# Nanobody design against a bacterial DUF3363 domain-containing protein

Target sequence: MALRPCNRELAQAAKDIAADTGLAHRPVADGQRVAGIYRRSVMLASGRYTMLDDGMGFSLVPWKPVIEQRLGQQLAATVRGGGVSWEIGRQRGPAVG

Starting nanobody, numbered sequentially rather than by an antibody scheme: EVQLVESGGGLVQPGGSLRLSCAASGFTNIVLFVAWFRQAPGKEREFVAESTLSGRTYYGASVVGRFTMSRDDSKNTVYLQMNSLRAEDTAVYYCAAMEDLSPYDYVQYWGQGTLVTVSS

In silico complex, binder last:
Amino acid sequence: MALRPCNRELAQAAKDIAADTGLAHRPVADGQRVAGIYRRSVMLASGRYTMLDDGMGFSLVPWKPVIEQRLGQQLAATVRGGGVSWEIGRQRGPAVG
Amino acid sequence: EVQLVESGGGLVQPGGSLRLSCAASGFTNIVLFVAWFRQAPGKEREFVAESTLSGRTYYGASVVGRFTMSRDDSKNTVYLQMNSLRAEDTAVYYCAAMEDLSPYDYVQYWGQGTLVTVSS
Repeated sequence: MALRPCNRELAQAAKDIAADTGLAHRPVADGQRVAGIYRRSVMLASGRYTMLDDGMGFSLVPWKPVIEQRLGQQLAATVRGGGVSWEIGRQRGPAVG
Repeated sequence: EVQLVESGGGLVQPGGSLRLSCAASGFTNIVLFVAWFRQAPGKEREFVAESTLSGRTYYGASVVGRFTMSRDDSKNTVYLQMNSLRAEDTAVYYCAAMEDLSPYDYVQYWGQGTLVTVSS
């Protein structure tokens, strides 16, 4: 299975992060839901990616502006078709009062 | 029109210093991240440094401790101070910036680059 050209840059970024942090890289499959602490984001020539750390390793997931204010928080996303769907917190329940 | 213009590259001896500048113009939305990348001949583009809107900075392992990012918001300019330069720092250095457009949409812009040559 050959990597696409943009995936080569992503694989190198994952390798660098693994070396720097000591965490194992856990590749993300199409359709996979991943969760973890948003540790940082990294800018690649192909786009920006999010490092999610679940304590056992980390995944790199496409970044979107909607999550930037949640640095350091537990997040989850589903990666599908080259895109990402972030689970942005639960809405508050019905108003009481 | 968005433009990123790098300057400050040149020839320098090992152990020397250079300061690169990236002048930015034309953004109509918030710029969340500005970064420096470099590309040496025959190699892939390599992350060097980035600065976030909140002022956090991150550096590549090969340059940490030697390079420092800073910015002057009054001039819309970011800088890369490169100290203790080595031959392996020889590369074209690119400025990049991310403009936040909407919750799921952003644009990543690149400058044309400035050449740094570290040679005896």

All structures and binding outcomes here were predicted from models of the complex, and none was measured.

## 1. L32F and Y106T

In the starting binder, the first baseline, L32 in CDR1 rested against target W63. Y106 in CDR3 lay against target W63 and P65 and hydrogen-bonded to the backbone of target R48. The mutant ranked far worse and could not be placed reliably on the target. Threonine probably could not replace the tyrosine's reach, although the bulkier F32 may also have been responsible.

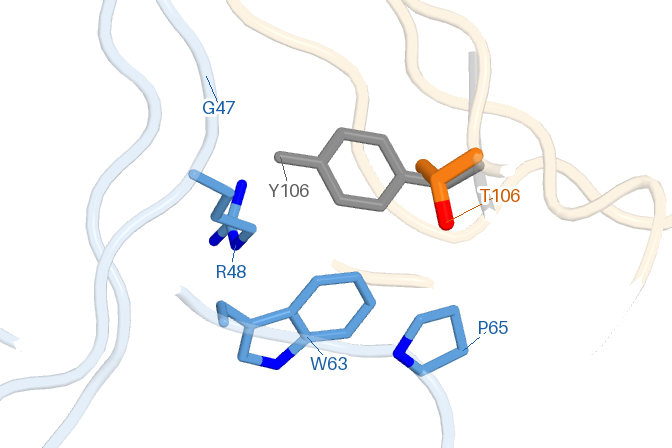
Y106T laid onto the baseline's pose near target G47, R48, W63 and P65, with the old side chain gray, the new one orange and target residues blue. The close-ups each come from a single predicted structure, whose polar contacts are dashed; a bond that most other predictions lack is treated as absent in the text.

## 2. D105T

Binder D105, in CDR3, only grazed target P65. Replacing it was predicted to weaken binding greatly, and no reliable pose emerged. So slight a contact does not explain the result; the aspartate may have helped shape the loop.

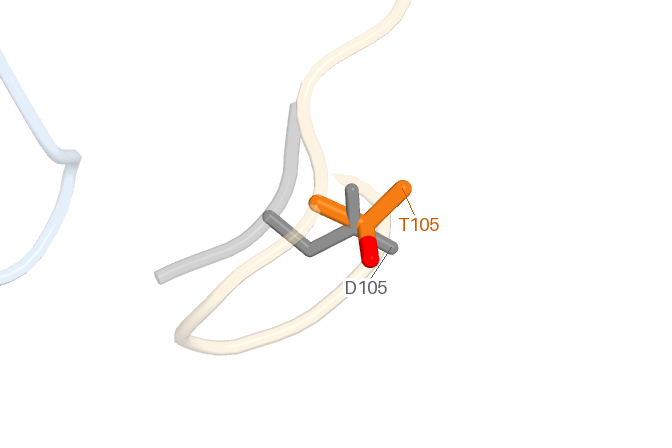
D105T laid onto the baseline's pose, with no target residue close enough to draw.

## 3. F33G and Q108M

Binder F33 in CDR1 pressed against target R48, W63 and E68. Q108 in CDR3 touched target M43 and hydrogen-bonded to the backbone of target L44 and A45. This mutant ranked better and became the baseline.

G33 only brushed R48, while M108 kept the M43 contact without the hydrogen bonds. Binder L32 gained target P65, framework F37 gained A45 and framework F47 gained M43, though binder D100 eased away from P65. Removing the ring may have let the binder settle differently, and methionine plausibly suited the nonpolar M43, but neither mutation was tested alone.

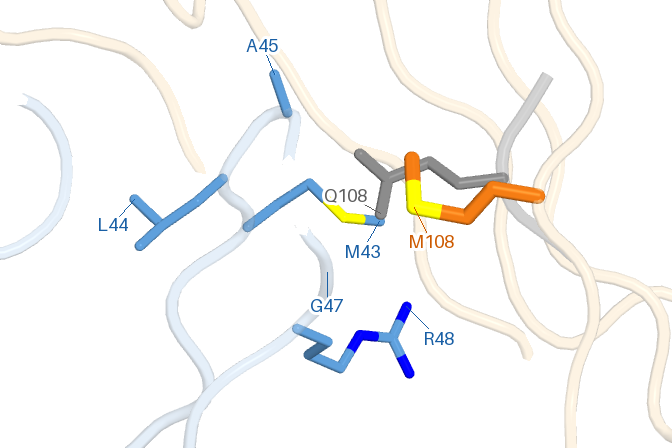
Q108M with target M43, L44, A45, G47 and R48.

## 4. A35T

The methyl group of binder A35, at the end of CDR1, sat against target M43. With threonine there, the design ranked far worse. T35 still touched M43, but binder L53 lost target E68 and binder Y58 lost target R40. A larger, more polar side chain probably fitted poorly and displaced CDR2.

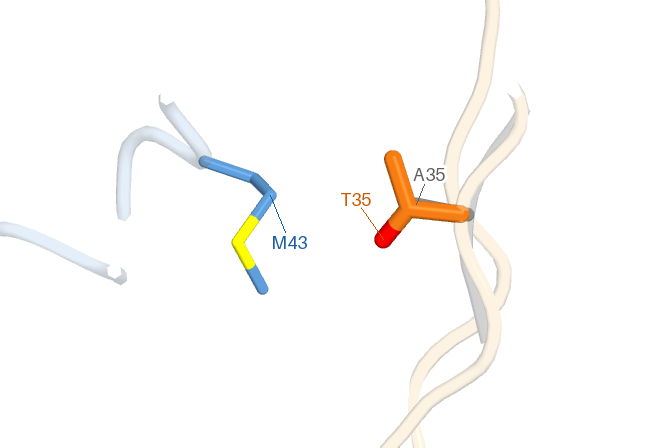
A35T beside target M43.

## 5. S54G, R56S, S102P and D105I

In the binder's CDR2, S54 skimmed target E68 and R56 lay against target L71. In CDR3, S102 and D105 each brushed target P65. Together these mutations were predicted to weaken binding sharply.

G54 and I105 kept their faint contacts, whereas S56 and P102 had no lasting ones. Binder P103 and Y104 both let go of target V66, breaking the backbone hydrogen bond from P103. That suggested a distorted CDR3, though no single mutation could be blamed.

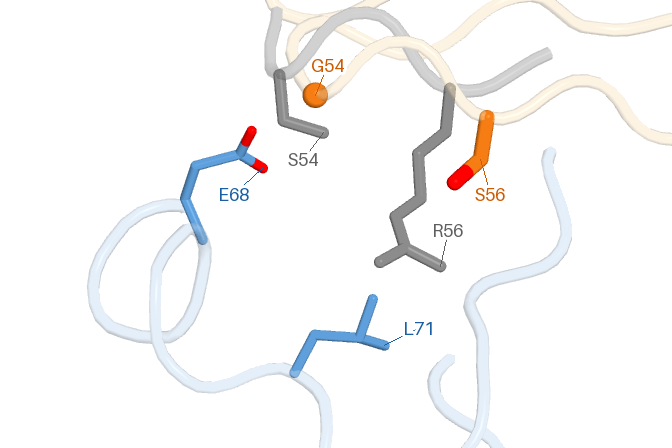
S54G and R56S with target E68 and L71.

## 6. S102T

Binder S102 sat at the edge of the interface, just reaching target P65. The threonine mutant ranked better and was carried forward. T102 touched P65 just as lightly; elsewhere, binder L32 gained target E68 and binder E44 lost target R8. These shifts offered no clear explanation, but the branched side chain may have steadied CDR3.

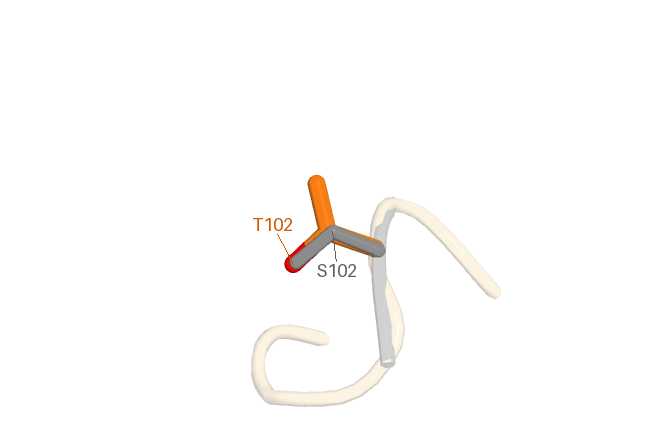
S102T, with no target residue near enough to be shown.

## 7. D100V and P103V

Within CDR3, binder D100 grazed target P65, and P103 leaned on target V66 with a hydrogen bond between their backbones. The double mutant ranked far below the baseline.

V100 sat more firmly against P65, V103 preserved the V66 contacts and binder M108 reached target A45. However, binder L32 lost P65 and its backbone hydrogen bond to target R48, and binder F47 lost target M43. Giving up proline's rigidity may have cost more than the new packing returned.

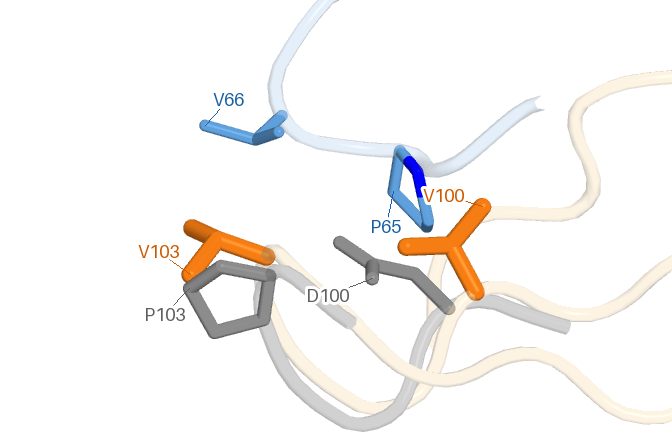
P103V and D100V with target P65 and V66.

## 8. L32T, A35S, S54R and Y104L

Binder L32 touched target W63, P65 and E68, and its backbone bonded to R48. Binder A35 met target M43, and S54 skimmed target E68. Binder Y104 lay along target K64, V66 and W86, with backbone-mediated hydrogen bonds to K64 and W86. The mutant ranked far worse, with no dependable pose. Polar groups at 32 and 35 probably suited their nonpolar partners poorly, but the four effects could not be separated.

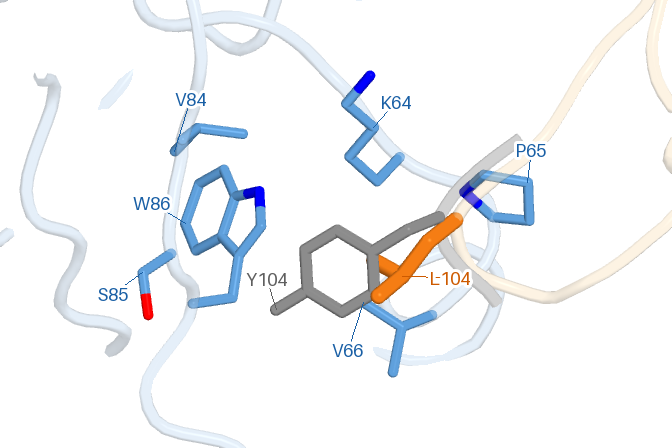
Y104L laid onto the baseline's pose near target K64, P65, V66 and W86.

## 9. A35D

This mutation put a carboxylate where binder A35 met target M43. Predicted binding weakened greatly, and the complex could not be modeled with confidence. Burying a charge against methionine was probably costly. Together with A35T, this suggested a site suited to a small, nonpolar residue.

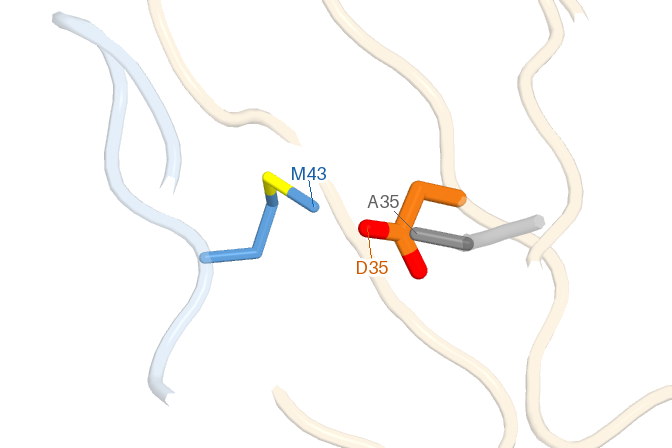
A35D next to target M43.

## 10. Y104D

Binder Y104 spanned target K64, V66 and W86, hydrogen-bonding with K64 and W86. Aspartate in its place ranked worse.

D104 touched K64 and V66 and bonded to the V66 backbone, but did not reach W86. Binder D105 gained a salt bridge to K64 and binder S54 a backbone hydrogen bond to target E68. Meanwhile, binder P103 lost its hold on V66 and L32 lost E68. In this baseline, the new polar contacts apparently did not repay those losses.

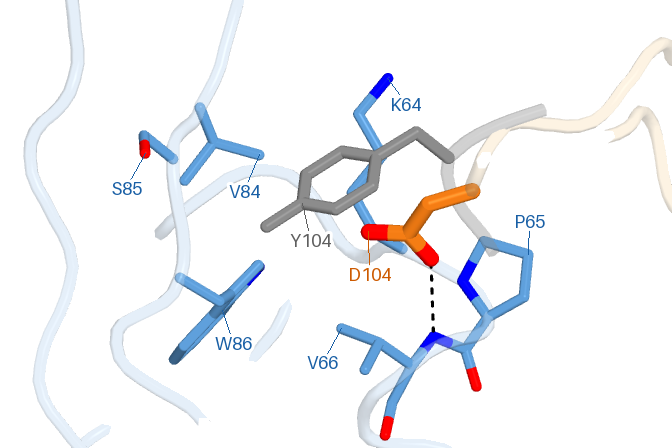
Y104D with target K64, P65, V66 and W86.

## 11. T52I, D100I, P103F and D105N

Binder T52 in CDR2 lightly touched target S41 and R48. Binder D100 and D105 grazed target P65, while P103 held target V66. The combination was predicted to weaken binding substantially.

I100 lay against target W63 and P65, I52 also brushed target E68, and F103 and N105 kept their predecessors' contacts. Binder L32 traded its hydrogen bond to R48 for packing and lost P65, and binder L53 lost E68. Replacing P103 or D105 may again have unsettled CDR3.

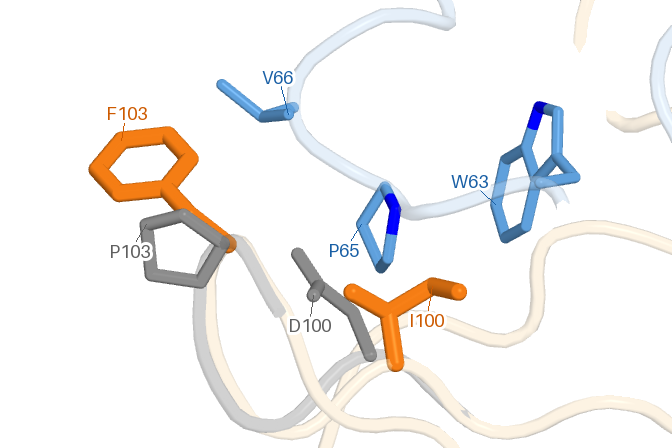
P103F and D100I with target W63, P65 and V66.

## 12. R56F and Y58W

In CDR2, binder R56 rested on target L71 and Y58 on target R40. This pair ranked far worse. The new rings kept those partners and binder S54 gained hydrogen bonds to target E68, but binder L32 lost E68 and Y104 lost target W86. The bulkier tryptophan may have shifted the binder, though it was not tested alone.

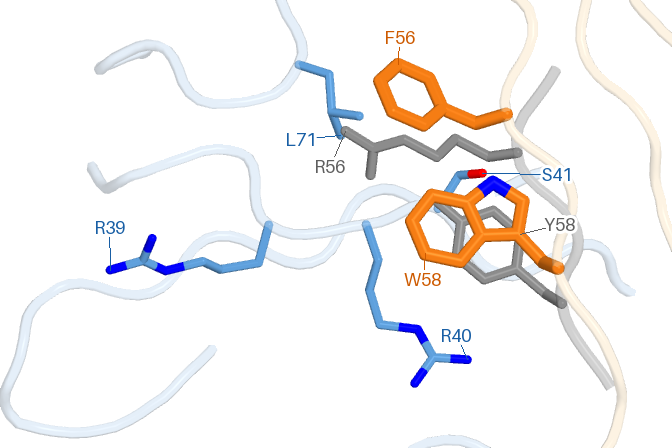
Y58W and R56F with target R39, R40, S41 and L71.

## 13. G33T, M98L, P103L and D105K

Binder G33 just reached target R48, and M98 in CDR3 nestled among target M43, R48 and W63. Binder P103 held target V66, and D105 skimmed P65. The mutant ranked far worse and yielded no trustworthy pose. The cause was unclear, although P103 and D105 had both been replaced in earlier mutants that ranked poorly.

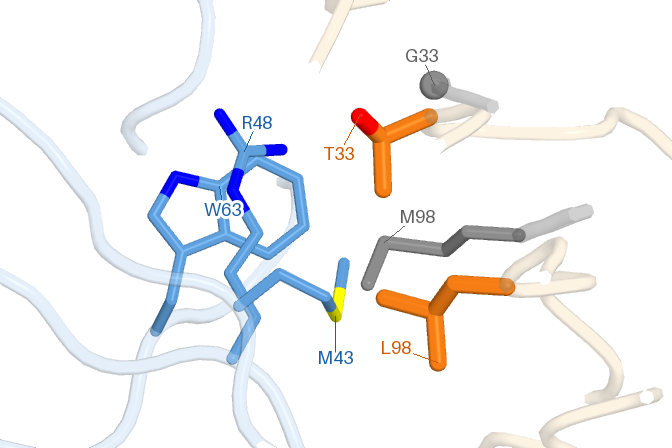
M98L and G33T with target M43, R48 and W63.

## 14. L53Y

Binder L53 in CDR2 lay against target E68. Tyrosine left the ranking essentially unchanged, so the baseline kept leucine. Y53 maintained the contact, binder S54 gained a backbone hydrogen bond to E68, and binder A35 lost target M43. The position seemed to have room for a ring without benefiting from one.

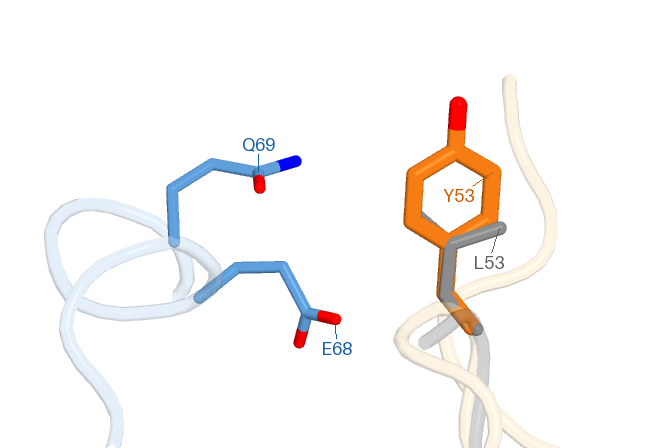
L53Y with target E68 and Q69.

## 15. Y58W and Y104F

Binder Y58 contacted target R40, and Y104 contacted target K64, V66 and W86. Changing both was predicted to weaken binding greatly. W58 left R40 and merely brushed target S41, while F104 lay against target G93 and P94 instead of the tyrosine's partners. Extra bulk at 58, or losing the hydroxyl that could bond to the W86 backbone, may have shifted the pose.

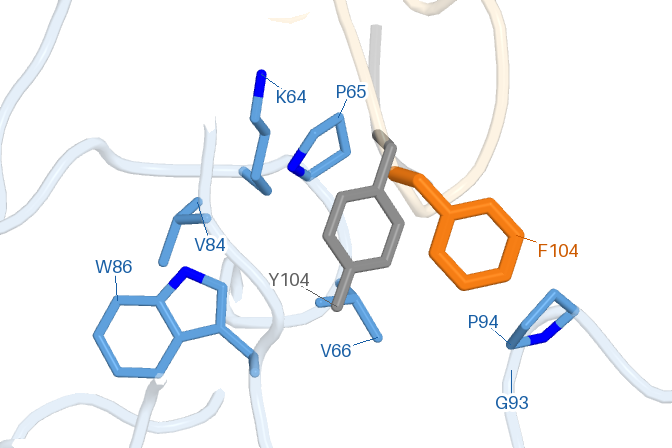
Y104F with target K64, V66, W86, G93 and P94.

## 16. G33A, M98L, D100F and Y104D

Binder G33 grazed target R48, M98 touched target M43, R48 and W63, and D100 skimmed target P65. Binder Y104 spanned target K64, V66 and W86. This mutant ranked better and became the baseline.

A33 lightly touched M43 and R48, L98 kept those two but not W63, and F100 settled against P65. D104 formed a salt bridge with K64. Binder E50 gained a hydrogen bond to target S41, while binder L32 lost its backbone bond to R48. Since Y104D alone had ranked worse, any benefit from it probably depended on the accompanying mutations, perhaps because F100 supplied packing and removed a nearby negative charge.

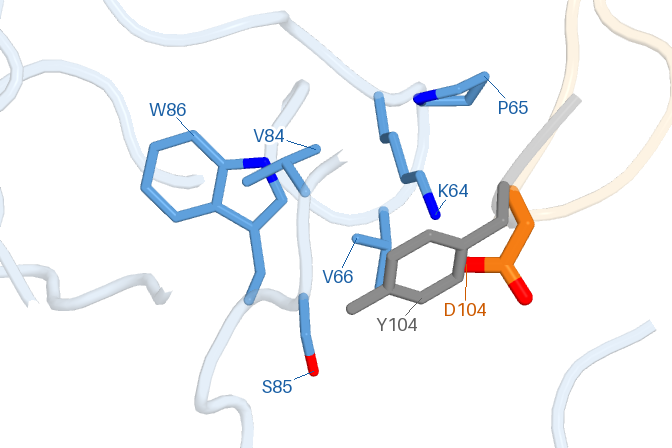
Y104D shown with target K64, P65, V66 and W86.

## 17. Y58F

Binder Y58 lay against target R40, and this mutation removed only its hydroxyl. The mutant ranked worse. F58 still touched R40, so the contacts did not explain the drop. The hydroxyl may have suited the polar surroundings of the arginine.

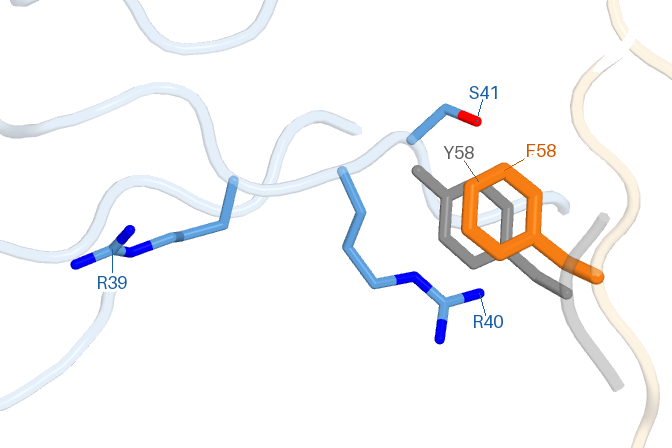
Y58F with target R39, R40 and S41.

## 18. R56Y

Binder R56 rested against target L71. Predicted binding was about the same with tyrosine, and arginine was retained. Y56 also touched L71, suggesting that this contact depended on side-chain reach more than on charge.

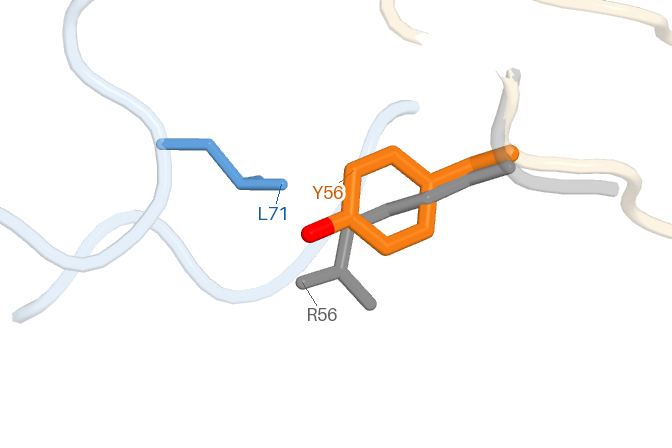
R56Y beside target L71.

## Final design

Mutant 16 was the best overall. It ranked far better than the start, had a confidently modeled interface, and carried F33A, M98L, D100F, S102T, Y104D and Q108M.

Final sequence: EVQLVESGGGLVQPGGSLRLSCAASGFTNIVLAVAWFRQAPGKEREFVAESTLSGRTYYGASVVGRFTMSRDDSKNTVYLQMNSLRAEDTAVYYCAALEFLTPDDYVMYWGQGTLVTVSS

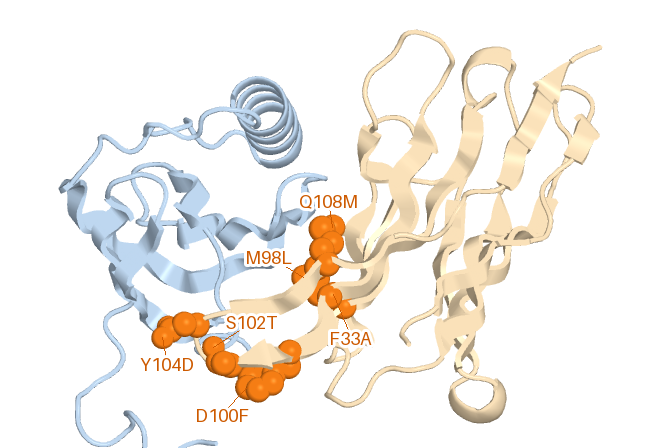
The final complex, with the target pale blue, the binder pale orange and side chains that differ from the start as orange spheres.

## What the predictions favor

The predictions favored a largely nonpolar surface around target M43, L44 and A45, supplied by binder A35, F37, F47, L98, M108 and W110. Binder L32, F100 and Y106 covered the target's W63 and P65 patch, and P103 paired backbone to backbone with target V66. A small residue at binder position 33 featured in both improving combinations.

Acidic binder residues met the target's basic ones: E50 with R48, E44 with R8 and D104 with K64, although D104 ranked better only in combination. Tyrosine was preferred at binder position 58, against target R40, and threonine over serine at 102. Positions 53 and 56 tolerated tyrosine without gain.

The predictions argued against larger or polar residues at binder position 35, and against phenylalanine or tryptophan at 58, the latter tested only in pairs. Every mutant that replaced P103 or D105 ranked far worse, although only D105 was changed alone. Even a residue that hardly touched the target could therefore be worth keeping.